# Tuning a minibinder against a DUF4145 protein

Our target was a DUF4145 domain-containing protein from Mycobacteriales. Its site was mostly helical: a patch of phenylalanines and aliphatic side chains, a stretch of polar and charged residues, and a loop carrying histidines.

The target sequence: MNVSAPVFLHFAQQILDGSVQVEHSQTARAAAFLARQALEELVDERCAQIGPNLDRATMTSKLIILRVLGDEPDAEAAASAWHGLSHACHHHAYELAPTAEEVRHLCRQVAGLLG

The starting minibinder, 94 residues long: MPFRLSDLPPEMAQLVIIVYYILNSGDDDAVEAFSELRRGSGLSTAEVVELIRAVAKLGMEDIKRAIKEYAKKHKIDEPKVVERLAKAARENRR

Here is the predicted structure of the unmutated complex.
């Protein structure tokens, strides 16, 4: 049972809801980064349940492992959330920054994976 | 000019820089390096959350100035700071 993922996700939601104050220009990026940390913790936990030596593999590799070996209906949902959060975290100045609403949607996807 | 990275333990200074670049640009090397630096730091989840909160609240110009000073002190080309930290984090895996 991974206790870190719910903590990261809750913090992301608090930032989006305004319960935790951050610089306005960084609200969506901060929340997206925290939701990504939550997802990484969740995927790490699921991979550890499959095998003890899934240590420092990339998230892409871990998601493939979950799909192939995990028998988890959530593997596709995790891959989808990962793609969205990776895109949201990697916006450059020449691209539109993620909106708070886009990040809220991603947070709900991760929350669904936590159960 | 109250904020200086040199006043922090080296591991904390590195994390502050990395989180800044994640929040400011979504830098792929910074995102990857964060996981490695966090694992090596020994910080609890609560401490990591507080670090990210603190960096998110810092003024953009204050932290840019501090990073410039850090790069100068460590003889790093400023545009390469994240790349250098990410490479070091991977090589110092424990």
């Amino acid at each position: 049972m991974n206790v870190s993922a719910p903590v990261f996700l809750h913090f992301a939601q608090q930032i989006l809801d305004g319960s935790v104050q951050v610089e306005h220009s960084q609200t969506a990026r901060a929340a997206a980064f925290l939701a990504r940390q939550a997802l990484e913790e969740l995927v790490d936990e699921r991979c550890a349940q499959i095998g003890p030596n899934l240590d420092r593999a990339t998230m892409t590799s871990k998601l493939i492992i979950l799909r192939v070996l995990g028998d988890e209906p959530d593997a596709e949902a995790a891959a989808s959330a990962w793609h969205g959060l990776s895109h949201a975290c990697h916006h450059h100045a020449y691209e539109l920054a993620p909106t708070a609403e886009e990040v809220r949607h991603l947070c709900r996807q991760v929350a669904g994976l936590l159960g | 000019m109250p904020f200086r990275l040199s006043d922090l333990p080296p591991e904390m200074a590195q994390l502050v820089i990395i989180v800044y670049y994640i929040l400011n640009s979504g830098d792929d090397d910074a995102v990857e390096a964060f996981s490695e630096l966090r694992r090596g730091s020994g910080l609890s989840t609560a401490e990591v959350v507080e670090l990210i909160r603190a960096v998110a609240k810092l003024g953009m110009e204050d932290i840019k100035r501090a990073i410039k000073e850090y790069a100068k002190k460590h003889k790093i080309d400023e545009p390469k700071v994240v790349e250098r930290l990410a490479k070091a984090a991977r090589e110092n895996r424990r």

All the structures and binding effects here were computed, and experiments would be needed to confirm them.

In the starting model, the binder's first helix lay against target A30 and F33. Its second helix met target F33, Q37, E40, E41 and H90, and its third covered target V7, F8 and F11. A script chose the substitutions, and each mutant was built on the running best and compared with it.

## The central helices and the neighboring loop

We began with F34Y+E36L, in the binder's second helix. F34 rested on target F33 and Q37, while E36 only grazed target R56. The pair was predicted to be harmful and was dropped. No reliable bound arrangement emerged, so we had no new contacts to inspect. The tyrosine hydroxyl may have been hard to accommodate, but the loss of the glutamate could also have mattered.

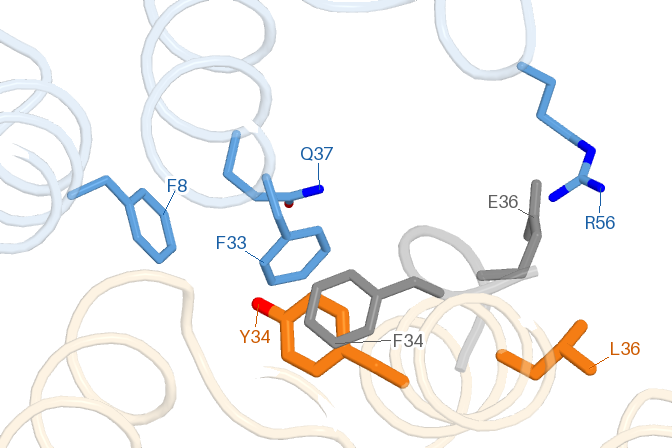
F34Y+E36L near target F8, F33, Q37 and R56, with old side chains in gray, new ones in orange and target residues in blue. Only one of the repeated predictions is pictured each time, with dashes for its possible hydrogen bonds; some don't hold up in repeat predictions, and the text doesn't count them.

Next came A56L, in the third helix, where the alanine scarcely reached target V22 and E23. This was expected to enhance affinity greatly, and it became the running best. The leucine packed against target V22, suggesting that its longer nonpolar side chain filled space that a methyl group had left open.

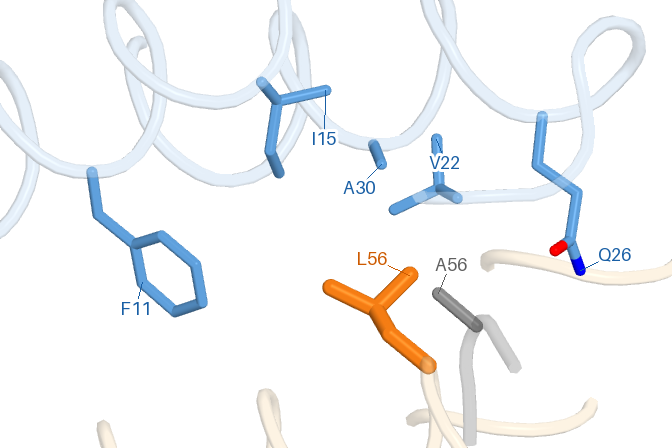
A56L among target F11, I15, V22, Q26 and A30.

D27H changed a binder loop residue with no lasting contact with the target. It was predicted to be harmless but offered no gain, so D27 stayed. The histidine found no steady partner either, and a contact between binder R93 and target R56 disappeared at no apparent cost.

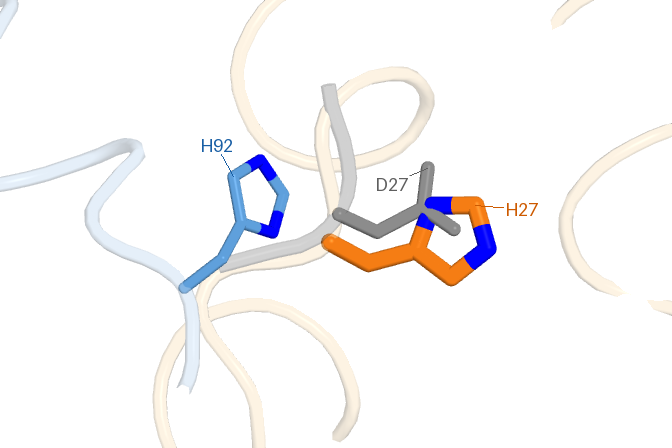
D27H beside target H92.

D28L+R38E replaced two charged residues in the second helix. D28 had leaned on target H90 and hydrogen-bonded to it, while R38 touched target F8 and formed a salt bridge with target E41. The prediction was a large loss of affinity, with no dependable model of the complex. A glutamate facing target E41 would plausibly turn attraction into repulsion, although the leucine also removed a hydrogen-bonding group.

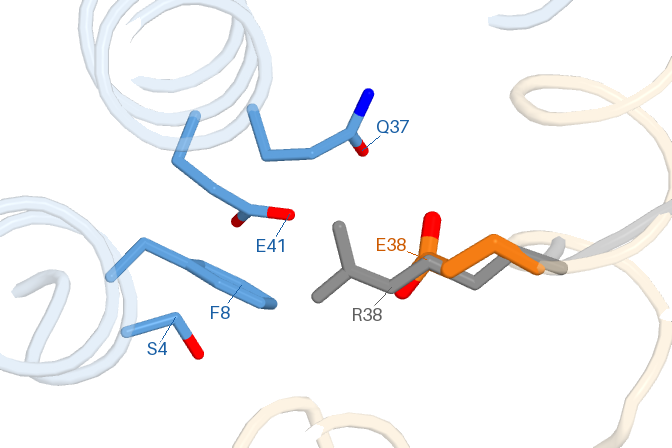
R38E, overlaid on the earlier design's pose, with target S4, F8, Q37 and E41.

E32W+T45P spanned two binder helices. E32 had a salt bridge to target R36 and a hydrogen bond to target H90. T45 hydrogen-bonded to target S4 and sat against target S4, V7 and F8. This mutant was predicted to be very harmful. The tryptophan held no steady contact, the proline kept only the packing, and binder R39 gained a salt bridge to target E40. The lost polar bonds may have been costly, or the proline may have disturbed its helix.

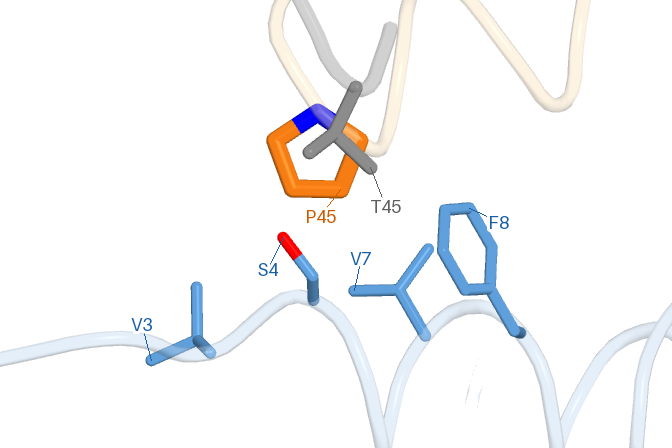
T45P against target V3, S4, V7 and F8.

Back in the binder's loop, G26Y replaced a glycine that brushed target R29, C89, H90 and H91. Affinity was expected to fall sharply. The tyrosine made no stable contact, and binder E32 lost its salt bridge to target R36. Glycine allows backbone shapes that other residues resist, so the substitution may have distorted the loop and shifted the adjoining helix.

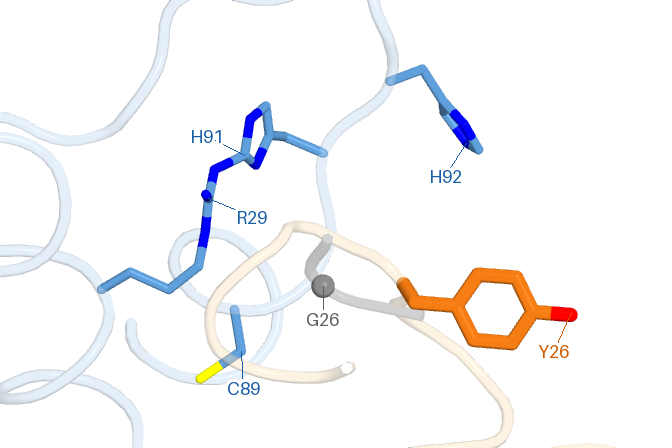
G26Y with target R29, C89, H91 and H92.

What about D28T, at the aspartate that hydrogen-bonded to target H90? It was predicted to be harmless, and the running best stayed unchanged. The threonine hardly reached the histidine, so that bond appeared dispensable. This cast more suspicion on R38E in the earlier pair, though D28L was never tested alone.

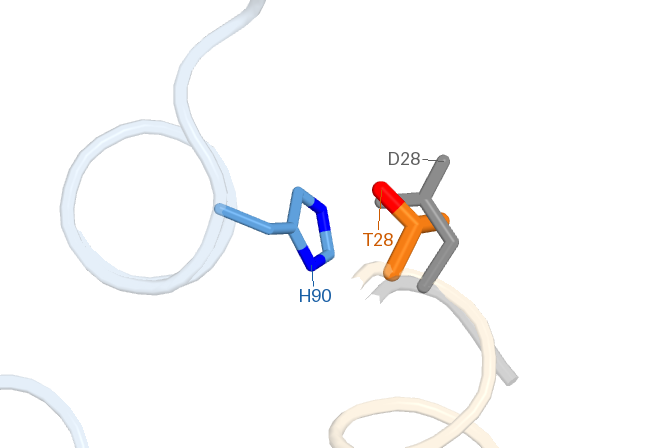
D28T beside target H90.

## The aromatic patch and its polar flank

T45A+V48I lay in the third helix. T45 hydrogen-bonded to target S4 and touched target S4, V7 and F8, and V48 also met that phenylalanine. The pair was predicted to be helpful, and it joined A56L in the running best. The alanine kept the packing without the hydrogen bond, the isoleucine stayed on target F8, and binder R39 gained a salt bridge to target E40. Alanine's preference for helices or isoleucine's extra nonpolar surface could explain the gain, but we could not separate them.

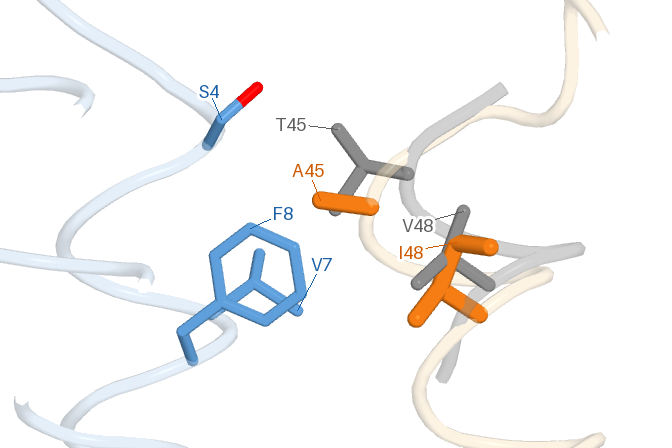
T45A+V48I against target S4, V7 and F8.

In D28E+S35E, the old aspartate had hydrogen-bonded to target H90, and the serine to target Q37 and E40. These substitutions were expected to reduce affinity substantially. Binder E28 touched the histidine without bonding to it, while binder E35 kept the bond to target Q37 but pressed its negative charge against target E40. Elsewhere, binder G26 gained a backbone hydrogen bond to target H90, and binder V31 left target C89. Repulsion between the glutamates seemed the likeliest problem.

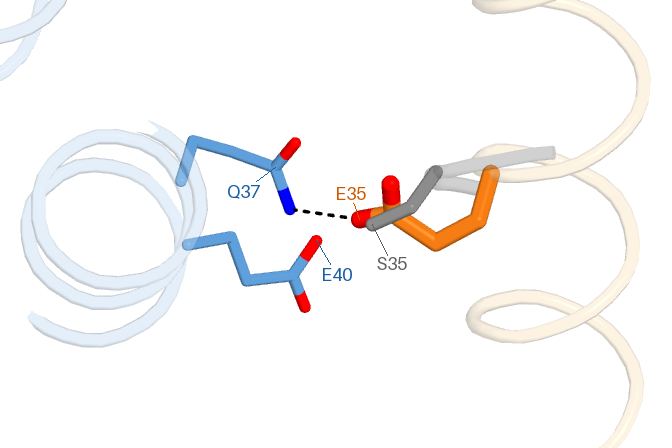
S35E facing target Q37 and E40.

K57R exchanged one positive residue for another at a third-helix position with no steady target contact. No real change in affinity was expected, and the lysine was retained. The arginine did not engage the target either, which probably explained the indifference.

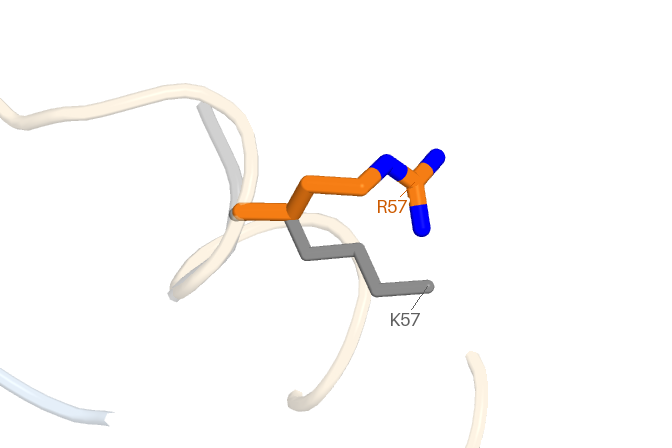
K57R, with no target residue near enough to be drawn.

D28E+R53L altered the binder's hydrogen-bond partner for target H90 along with an arginine lying on target F11. Together they were predicted to be harmful. Both new side chains still touched those partners, but the hydrogen bond was gone, and binder V31 traded packing with target C89 for target R36. Arginine can lay its long chain and flat, charged tip against an aromatic ring, and leucine may have replaced that poorly. This mutant alone could not tell us.

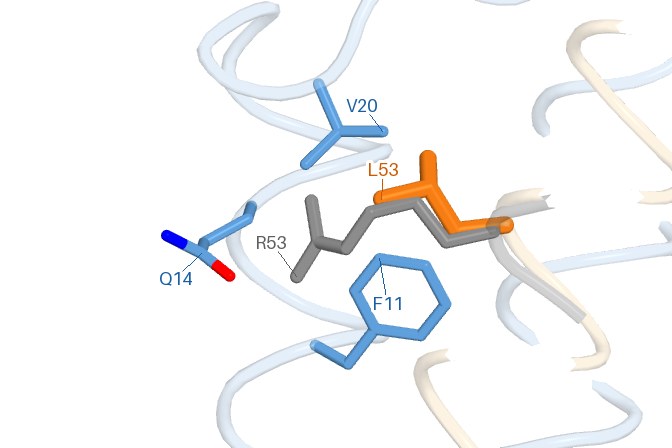
R53L near target F11, Q14 and V20.

L23R+L56Y replaced two binder leucines. L23 sat on target A30, with a backbone hydrogen bond to target R29, and L56 rested on target V22. The combination was expected to reduce affinity severely. Yet new contacts appeared: binder R23 formed a salt bridge with target E23 and touched target Q26, while binder Y56 met target V22, Q26 and A30 and bonded to the backbone of target E23. Farther away, binder S25 and D28 gained polar contacts, but binder V31 moved from target C89 and H90 to target F33. The larger residues may have pushed the binder into a poorer overall fit.

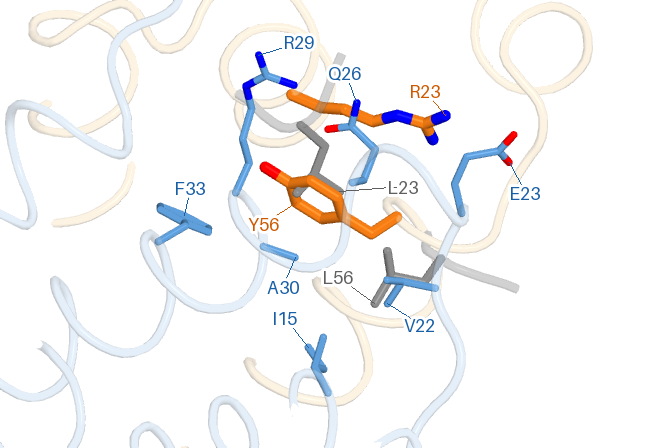
L23R+L56Y among target V22, E23, Q26, R29, A30 and F33.

With S25F+R53L, we changed a serine at the fringe of target R29 and H91, and again the arginine on target F11. Predicted affinity fell. The phenylalanine remained at the fringe and the leucine still met target F11. Binder L56 reached target Q26, but binder I52 lost its contact with target F11. Poorer coverage of that ring was one possible cause.

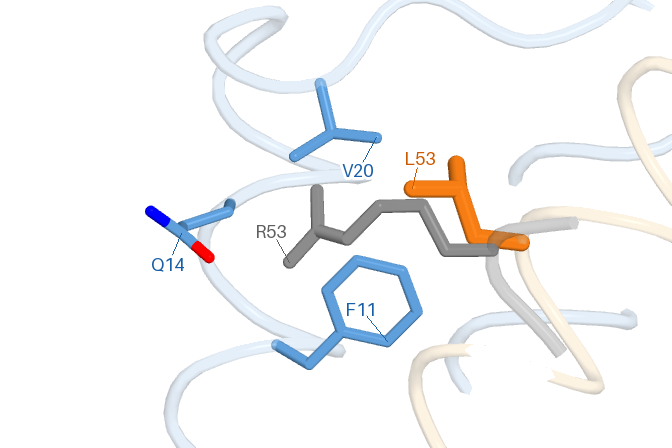
R53L with target F11, Q14 and V20.

## Around the target's histidine loop and across the site

D28E then appeared alone, lengthening the acidic side chain that bonded to target H90. It was predicted to be harmless, without displacing the running best. The glutamate kept the packing but not the hydrogen bond, and binder V31 gained packing against target R36. That tolerance pointed to S35E and R53L as the likely liabilities in the earlier pairs containing D28E.

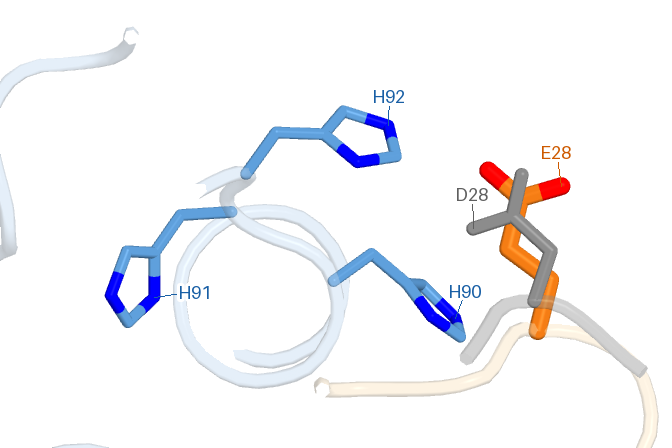
D28E beside target H90, H91 and H92.

R53L+E91R combined the substitution over target F11 with a charge reversal in the binder's fifth helix, where E91 had no persistent target contact. This mutant was expected to reduce affinity. The leucine still touched target F11, the new arginine found no partner, and binder V31 picked up packing with target R36. The contacts explained little, but R53L had now accompanied a predicted loss in three different pairings.

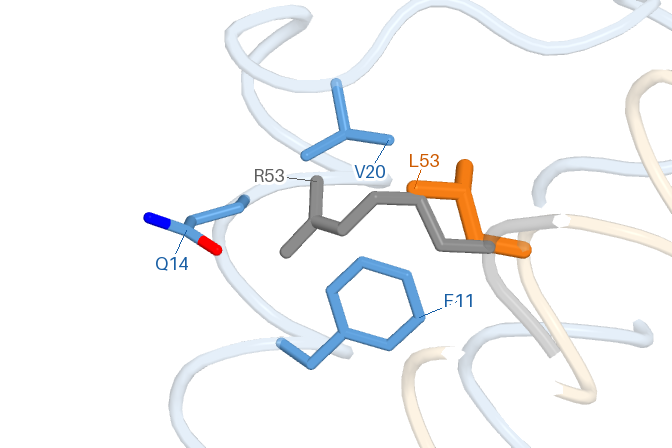
R53L and the nearby target residues F11, Q14 and V20.

L23Y+R39N replaced the leucine that met target A30 and R29, and the arginine paired with target E40. It was predicted to be strongly harmful. The tyrosine stayed on target A30, but its backbone hydrogen bond moved from target R29 to Q26, and the asparagine made no steady contact. Crowding by the ring, loss of the salt bridge, or both could have been responsible.

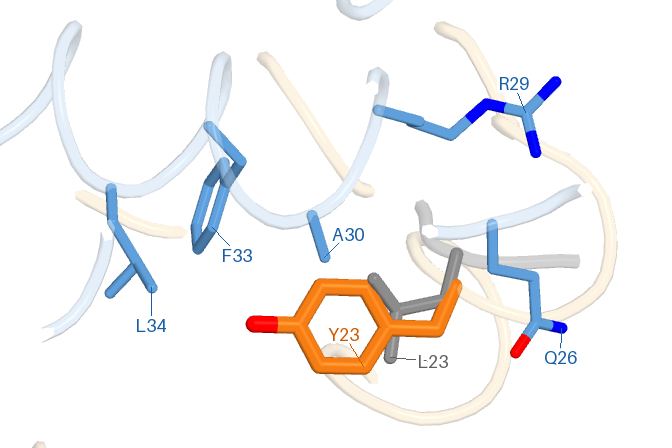
L23Y among target Q26, R29, A30, F33 and L34.

In S25L+V31E, the serine had only skimmed target R29 and H91, whereas the valine nestled against target C89 and H90 and made a backbone hydrogen bond to target R36. A large reduction in affinity was expected. The leucine made little contact, while the glutamate formed a salt bridge with target R36 and a hydrogen bond to target H90. However, it left target C89, and binder S35 and R39 both lost their bonds to target E40. The new polar contacts may not have repaid those losses and the cost of taking a charge out of water.

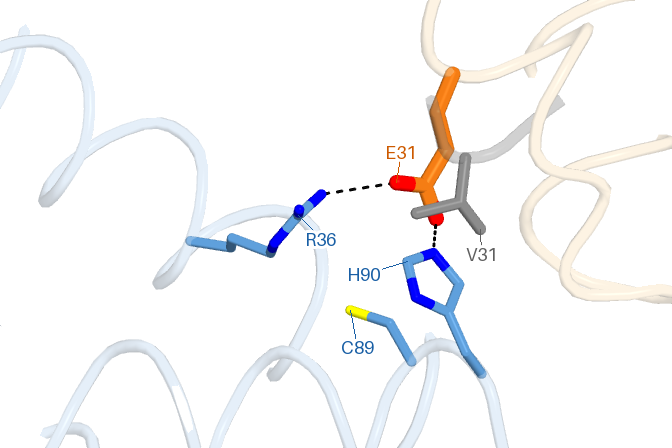
V31E with target R36, C89 and H90.

D28E+V31L changed that same valine, together with the aspartate bonded to target H90. The pair was predicted to be harmless but no better, and it was not kept. Binder E28 bonded to target R36 and H90, and binder L31 spread across target F33, R36, C89 and H90. Binder R39 also came near the like charge of target K62, which may have offset any benefit.

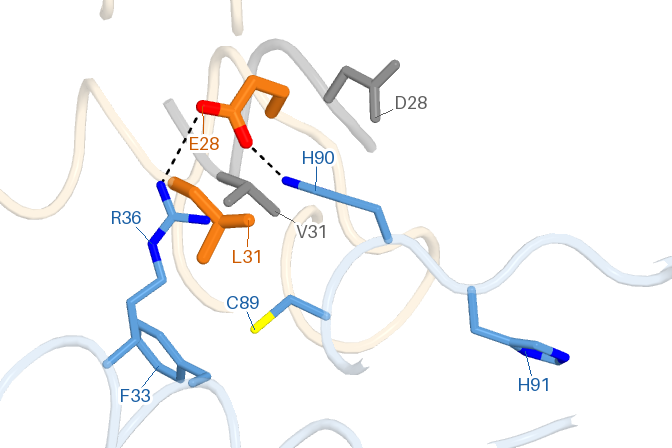
D28E+V31L among target F33, R36, C89, H90 and H91.

## The whole interface

The overall best design carried T45A+V48I+A56L. Its interface was modelled with confidence, and its substitutions were expected to enhance affinity greatly over the start.

Its sequence: MPFRLSDLPPEMAQLVIIVYYILNSGDDDAVEAFSELRRGSGLSAAEIVELIRAVLKLGMEDIKRAIKEYAKKHKIDEPKVVERLAKAARENRR

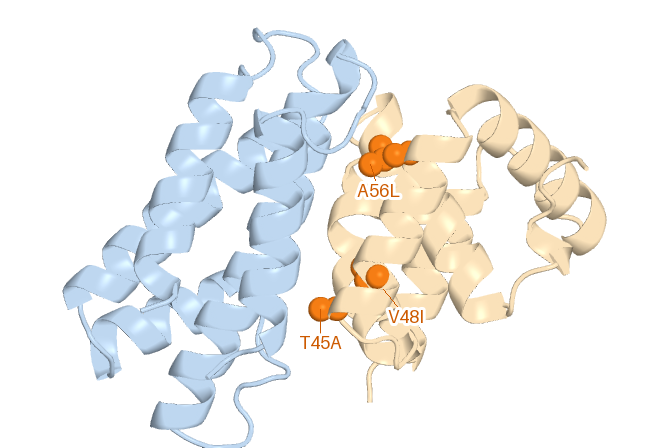
The final complex, with the target in pale blue, the binder in pale orange and side chains that differ from the start as orange spheres.

So what did this target want? Along the binder's third helix, the predictions favored nonpolar packing: most clearly leucine at 56 against target V22, and also alanine at 45 together with isoleucine at 48 around target F8. Binder V49, I52 and R53 covered target F11, where arginine appeared preferable to leucine at 53. Binder I22, L23 and F34 supplied hydrophobic contacts with target A30 and F33.

On the polar side, the predictions favored keeping the binder's small hydrogen-bonding S35 and positive R38 and R39 opposite target Q37, E40 and E41. Near the target's histidines, they favored glycine at binder position 26 and a nonpolar residue at 31, while 28 accepted aspartate, glutamate or threonine. They argued against a bulky ring at binder position 26 and, less directly because those substitutions came in pairs, against larger residues at 23 and negative charges at 31, 35 or 38.